# Designing a minibinder for a DUF3572 protein

The target is a DUF3572 domain-containing protein from Rhizobium cremeum.

Target sequence: MKNSNIGVPAEETAVSVLTWLAGEPDMFGRFLALSGTRPDQLRQSIKDPAFLAGMLDFLMAHEPTLLAFCEATGTAPEDVVRASQHYTGPTLGSGEY

Starting minibinder: MLEFVKRIIKRVLAENGVEGIELKKQEPTPDGAILLYRAGDKDIEVTWEKRKSHILIFINVFAPEGQTAIFAEIKMKSGELSVYARRLN

A model of the two together, with the target as the first chain:
Amino acid sequence: MKNSNIGVPAEETAVSVLTWLAGEPDMFGRFLALSGTRPDQLRQSIKDPAFLAGMLDFLMAHEPTLLAFCEATGTAPEDVVRASQHYTGPTLGSGEY
Amino acid sequence: MLEFVKRIIKRVLAENGVEGIELKKQEPTPDGAILLYRAGDKDIEVTWEKRKSHILIFINVFAPEGQTAIFAEIKMKSGELSVYARRLN
């Protein structure tokens, strides 16, 4: 169900993560390699919800990295989680109770 | 906005060793433009897109020695520029 999430726009959060990661060349390069994404395809890739979900998951997989992003950009950790849920949708496997 | 973005493109390309660019074509898009430049034996394709708080710039440099992909981002409030560049071969 699209447009059911309200609050800080997930796209805005996703762009913030993308631009922060791009400023970390080694980390960004590893993410692109893991996702199978070529740097010359970034324009198309950032329009793909699966790419954005993977990027957010990459960030959240390592808590110190997530916290560094949040501190550097002024982003609340819950906004990152909300963006991830937006691009993957609510999941029965998340265990959110 | 277009002339500001063109100035940034020129600076980013120069910092990556590409100077003397000549604009060959530009096509407006809903959120920005597609720009085609040439510099000597290099072809340069640029797309830029305006977002709510950022401008995203995607550059591909096609040269005889290989392709370079460049991603640049400008924060609209501060004008702060971030650049990621990777040679693809």
């Amino acid at each position: 169900m699209k447009n059911s999430n309200i609050g800080v726009p997930a796209e805005e959060t996703a762009v913030s993560v993308l631009t922060w990661l791009a400023g970390e060349p080694d980390m960004f390069g590893r993410f692109l390699a893991l996702s199978g994404t070529r740097p010359d395809q970034l324009r198309q890739s950032i329009k793909d919800p699966a790419f954005l979900a993977g990027m957010l998951d990459f960030l959240m997989a390592h808590e110190p990295t997530l916290l560094a992003f949040c501190e550097a950009t002024g982003t609340a950790p819950e906004d990152v989680v909300r963006a991830s849920q937006h691009y993957t949708g609510p999941t029965l496997g998340s265990g959110e109770y | 906005m277009l002339e500001f973005v063109k100035r940034i493109i020129k600076r980013v390309l120069a910092e990556n060793g590409v100077e003397g660019i000549e604009l060959k074509k530009q096509e407006p898009t809903p959120d920005g433009a597609i720009l085609l430049y040439r510099a000597g034996d290099k072809d340069i394709e640029v797309t830029w897109e305006k977002r709510k708080s950022h401008i995203l710039i995607f550059i591909n440099v096609f040269a005889p020695e290989g392709q370079t992909a460049i991603f640049a981002e400008i924060k609209m409030k501060s004008g702060e520029l971030s650049v990621y560049a990777r040679r693809l071969n």

Every structure and outcome here is a model's prediction, and none has been measured.

## Round 1

Together, E49N, Y84F and L88P are predicted to be strongly deleterious. In the starting binder, Glu49 forms salt bridges with target Arg43 and Lys47, Tyr84 lies against target Ala22, Pro25, Phe28 and Leu32, and Leu88 covers target Pro39 and Asp40. The variant cannot be placed reliably, so the lost charge, lost hydrophobic bulk and lost hydroxyl all remain suspects.

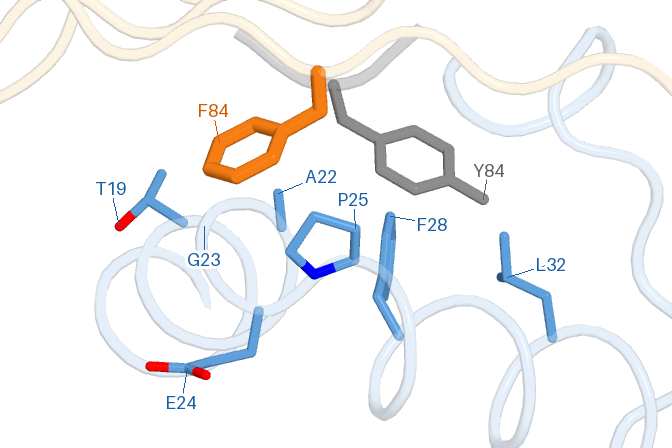
Y84F near target Ala22, Pro25, Phe28 and Leu32, with the variant overlaid on the earlier pose (old side chain gray, new orange, target residues blue). Throughout, dashed lines are the polar contacts of just the one model drawn; the text counts only contacts that most of the models share.

## Round 2

E49D, R51I and F58S score far below the baseline. They shorten the acid facing target Arg43 and Lys47, remove the arginine paired with target Glu11, and strip the ring from target Leu42, Arg43 and Ile46. Any of these could explain why no convincing complex emerges.

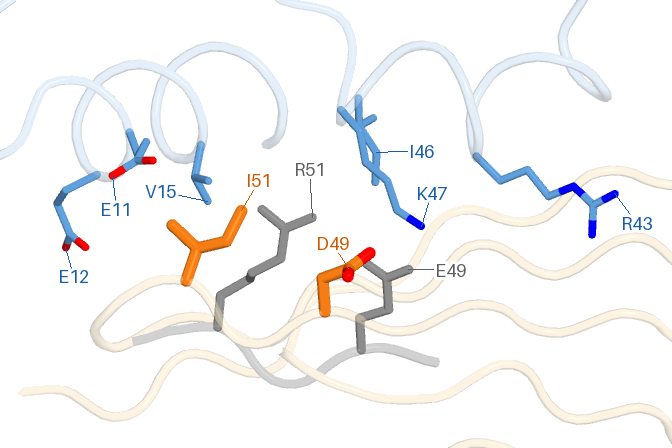
R51I and E49D with target Glu11, Glu12, Arg43 and Lys47.

## Round 3

With H54R, F71Y and R86H, computed binding goes up, and all three enter the baseline. His54, in a binder loop, only rested on target Val15. Arginine keeps that contact, forms a salt bridge with target Glu12, and hydrogen bonds to the Glu12 backbone and Ser16.

On binder strand 5, Tyr71 retains the phenylalanine's packing against target Leu18 and Leu42 and adds a hydrogen bond to Thr19. Binder His86 touches target Phe28 as well as Pro39, while binder Tyr84 shifts away from Pro25 and Phe28. The new polar bonds plausibly help, though no mutation is tested alone.

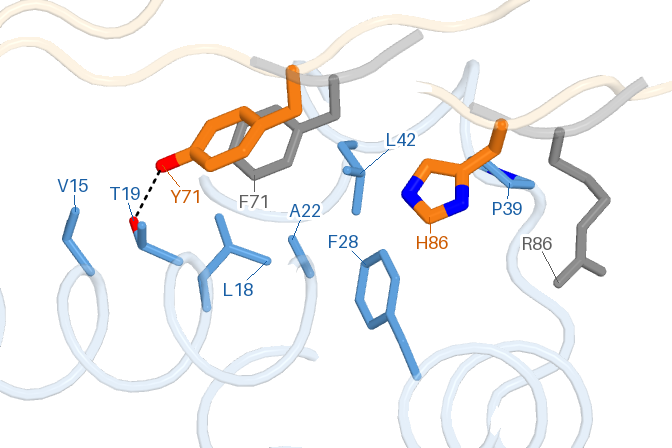
F71Y and R86H among target Leu18, Thr19, Phe28, Pro39 and Leu42.

## Round 4

E49Y is predicted to be beneficial and is carried forward. Glu49, on binder strand 3, was paired with target Lys47. Tyrosine instead lies along target Arg43, Ile46 and Lys47 and hydrogen bonds to the Arg43 backbone. Binder Asp31 takes over the salt bridge, so the design seems to gain packing without leaving the lysine unpaired.

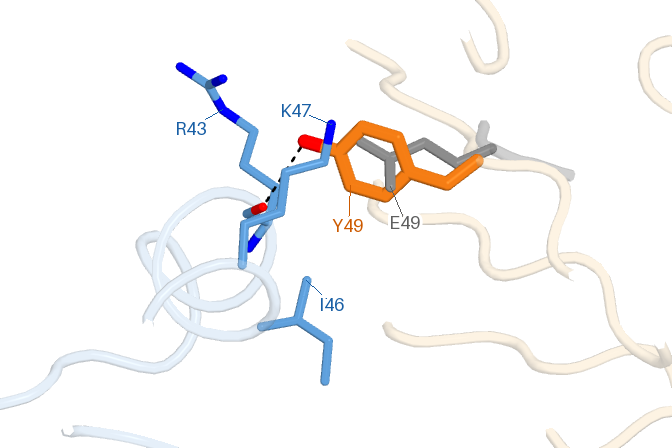
E49Y beside target Arg43, Ile46 and Lys47.

## Round 5

D31V with F58N gives a large predicted loss. Valine cannot replace binder Asp31 as a partner for target Lys47, and a small polar asparagine is probably a poor cover for target Leu42 and Ile46. The variant's placement is too uncertain to show new contacts.

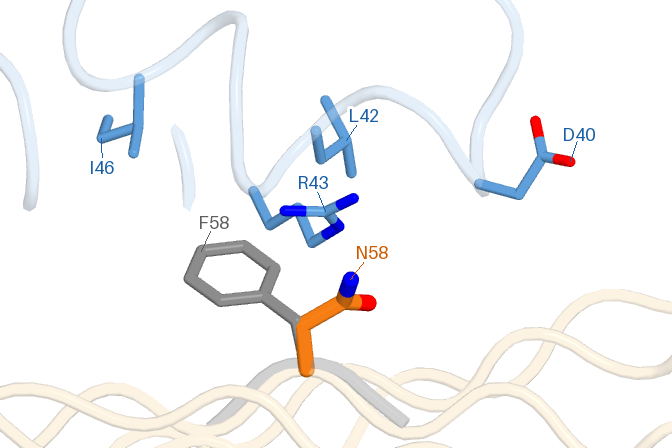
F58N, overlaid on the earlier pose, near target Leu42, Arg43 and Ile46.

## Round 6

Y49F, L56F and F58L are far inferior by the score. These swaps stay hydrophobic, but they remove the hydroxyl available to the target's Arg43 backbone, add bulk against its Val15, and shrink the side chain over its Leu42 and Ile46. Again there is no dependable pose, which suggests that hydrophobicity alone is insufficient.

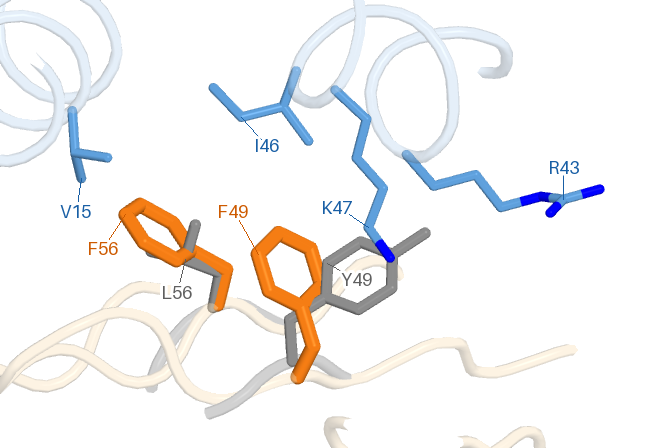
Y49F and L56F, overlaid on the earlier pose, with target Val15, Arg43, Ile46 and Lys47.

## Round 7

Computed binding falls sharply with F58M, E73N and Y84L. In the baseline, binder Glu73 hydrogen bonds to target Thr19, and binder Tyr84 sits on target Ala22 and Gly23. The model finds no secure arrangement for the variant. Every replacement of binder Phe58 has ended this way, although always alongside other mutations.

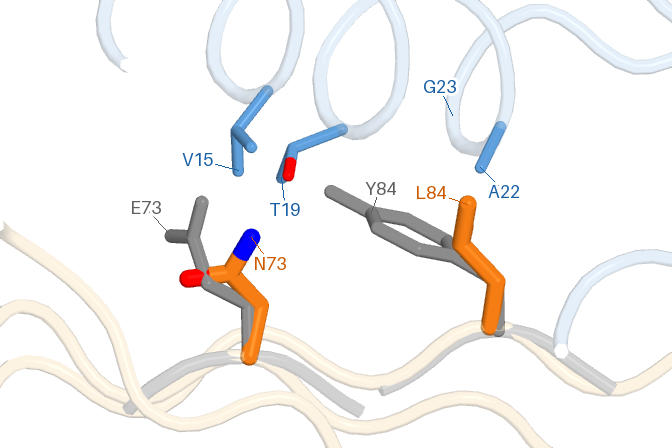
Y84L and E73N, overlaid on the earlier pose, near target Thr19, Ala22 and Gly23.

## Round 8

W48F is predicted to be neutral, and the baseline stays. Neither ring makes a lasting target contact from this position on binder strand 3, which fits the lack of effect.

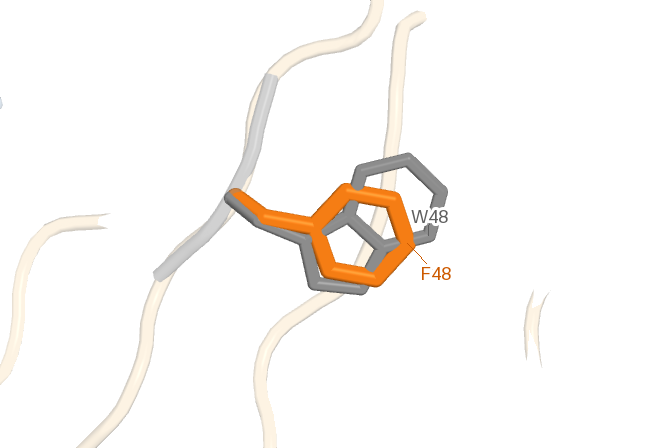
W48F, with no target residue close enough to draw.

## Round 9

T47V, F62Y and Q67L bring a predicted gain and become part of the baseline. Binder Val47 packs against target Arg43 as threonine did, and binder Tyr62 grazes that arginine where phenylalanine made no steady contact. Binder Leu67 trades glutamine's hydrogen bond to target Asp40 for simple packing. These modest changes do not clearly explain the gain.

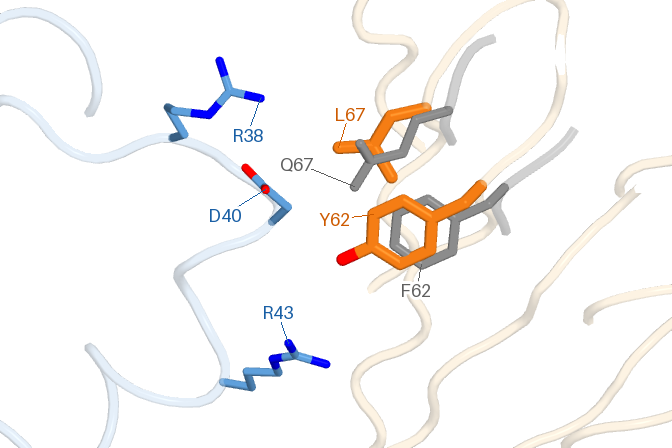
Q67L and F62Y near target Arg38, Asp40 and Arg43.

## Round 10

Y49E scores below the baseline. The returning glutamate pairs with target Lys47, but tyrosine's backbone hydrogen bond and its packing on target Ile46 disappear. So do the salt bridges from binder Asp31 to target Lys47 and from binder Glu45 to target Arg43. In this background, the restored charge apparently does not repay those losses.

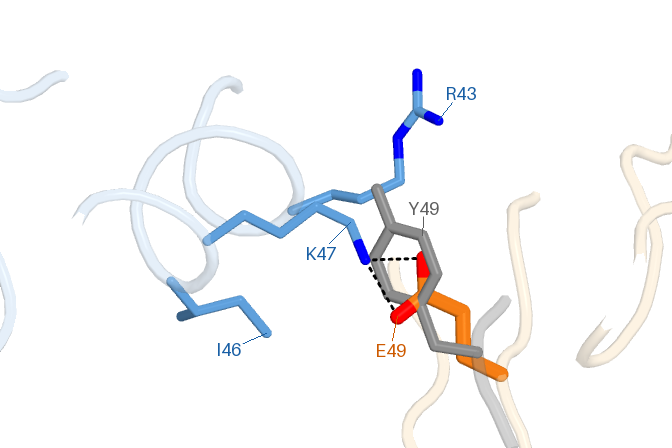
Y49E beside target Arg43, Ile46 and Lys47.

## Round 11

Y49E combined with L67Q is predicted to be strongly deleterious. Binder Gln67 regains its hydrogen bond to target Asp40, but the losses of round 10 recur, and binder Leu56 leaves target Val15. The steeper drop suggests that leucine is preferable at position 67 in this setting.

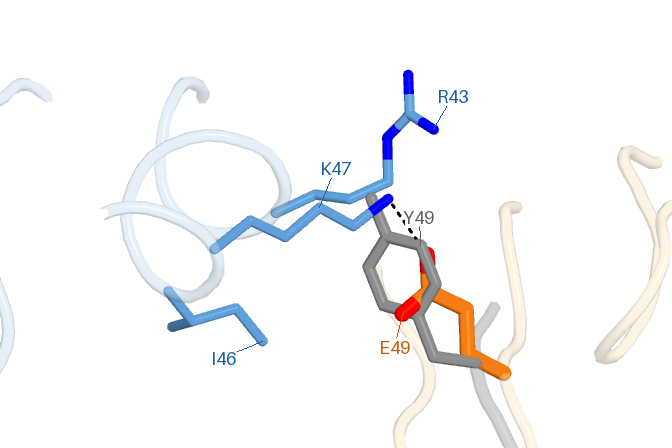
Y49E with target Arg43, Ile46 and Lys47.

## Round 12

K52N sends computed binding far down. Lys52, in a binder loop, has no persistent target contact in the baseline, and asparagine only brushes target Glu11 and Glu12. The bridge between binder Asp31 and target Lys47 also goes. Losing positive charge near the glutamates may matter, but the contacts hardly account for so large an effect.

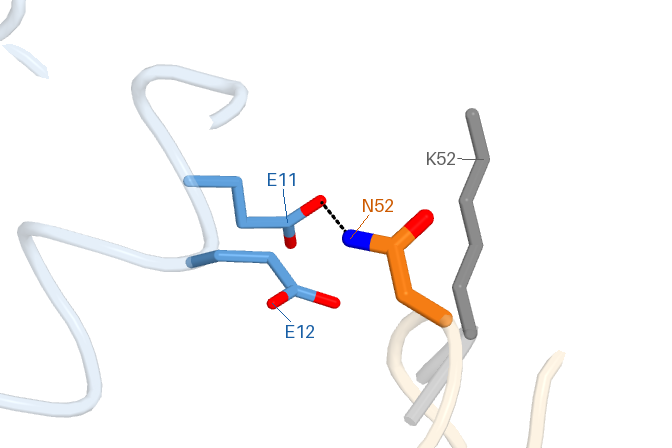
K52N near target Glu11 and Glu12.

## Round 13

D31E scores level with the baseline and is not kept. Either acid reaches target Lys47 from this binder loop, so the extra methylene seems to matter little.

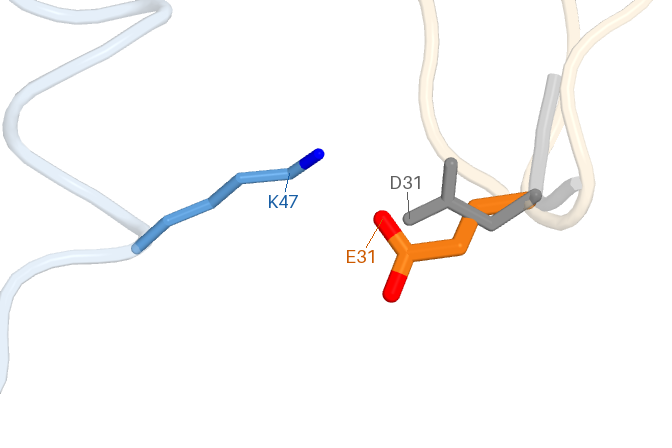
D31E with target Lys47.

## Round 14

Y49E with S82E is superior by the score, and both join the baseline. Binder Glu49 again pairs with target Lys47 at the expense of the tyrosine's contacts and the bridges from binder Asp31 and Glu45. Ser82, on binder strand 6, skimmed target Thr19, whereas Glu82 makes no steady contact.

Nearby, binder Tyr71, Tyr84 and His86 gain packing on target Leu42, Thr19 and Ala22, respectively. Since Y49E alone was a predicted loss, S82E makes the difference in this background, perhaps by indirectly changing how the sheet sits.

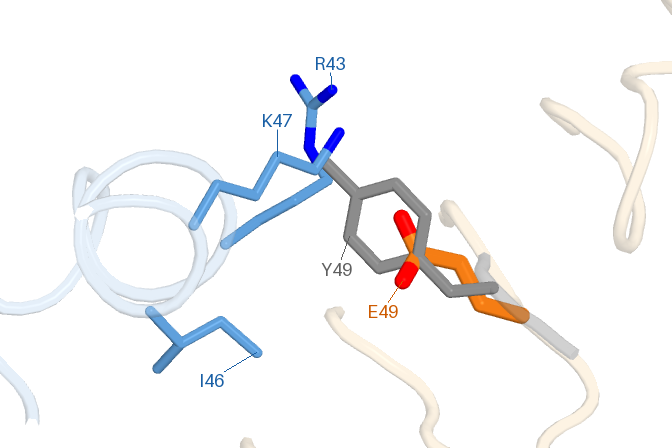
Y49E facing target Arg43, Ile46 and Lys47.

## Round 15

D31E, L67Q and Y84N score above the baseline and are carried forward. Neither acid at binder position 31 now holds a target contact. Gln67 packs on target Asp40 as leucine did, and Asn84 on target Thr19 as tyrosine did, so the contacts leave the gain unexplained. Compared with round 11, this suggests that the value of binder Gln67 depends on the accompanying mutations.

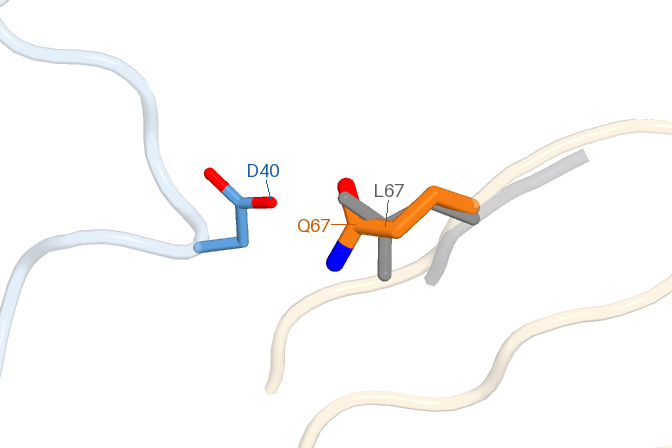
L67Q beside target Asp40.

## Round 16

S53R leaves computed binding essentially unchanged and is not adopted. Binder Ser53 hydrogen bonds to target Glu12, while arginine merely packs against it. The added charge forms no salt bridge, possibly because binder Arg54 already serves that glutamate.

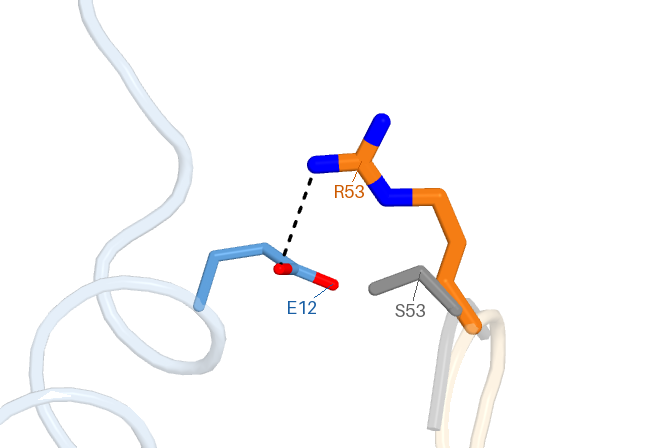
S53R beside target Glu12.

## The final design

The best design is the one from round 15. It scores far above the start, and its interface is predicted with confidence.

Final sequence: MLEFVKRIIKRVLAENGVEGIELKKQEPTPEGAILLYRAGDKDIEVVWEKRKSRILIFINVYAPEGQTAIYAEIKMKSGELEVNAHRLN

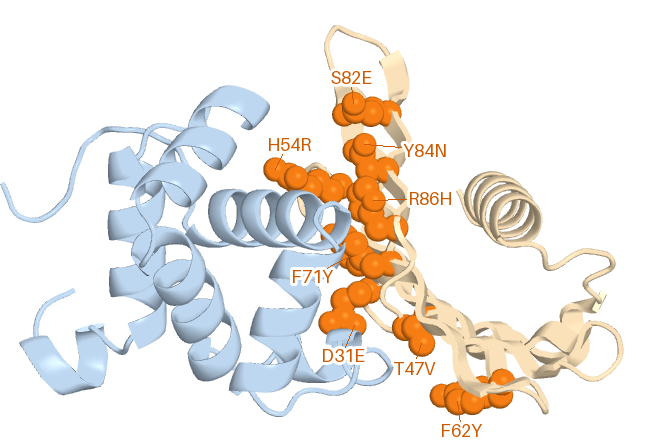
The final complex, with the target pale blue, the binder pale orange and side chains that differ from the start as orange spheres.

## What the predictions favor

The predictions favor a binder sheet with aromatic residues over the target's hydrophobic helical surface. Binder Phe58 covers target Leu42, Arg43 and Ile46, while binder Tyr71 covers target Leu18, Ala22 and Leu42. Tyr71 and its neighbor Glu73 also hydrogen bond to target Thr19. Binder Leu56 supplies aliphatic packing on target Val15, and binder Leu88 on target Phe28 and Pro39. Position 84 does not need a ring in the final setting.

Around this center, the predictions favor complementary charge and hydrogen bonding. Binder Arg51 and Arg54 pair with target Glu11 and Glu12, and binder Ser53 and Asn60 bond to target Glu12 and the Asp40 backbone, respectively. Facing target Arg43 and Lys47, binder position 49 takes tyrosine for packing or glutamate for salt bridges. Glutamate came out ahead only when accompanied by binder Glu82.

The changes to avoid are K52N and, on weaker evidence from combined mutations, replacing binder Phe58. Binder positions 49 and 67 are best judged together with the rest of the sequence, since the same mutation can belong to a predicted gain in one setting and a predicted loss in another.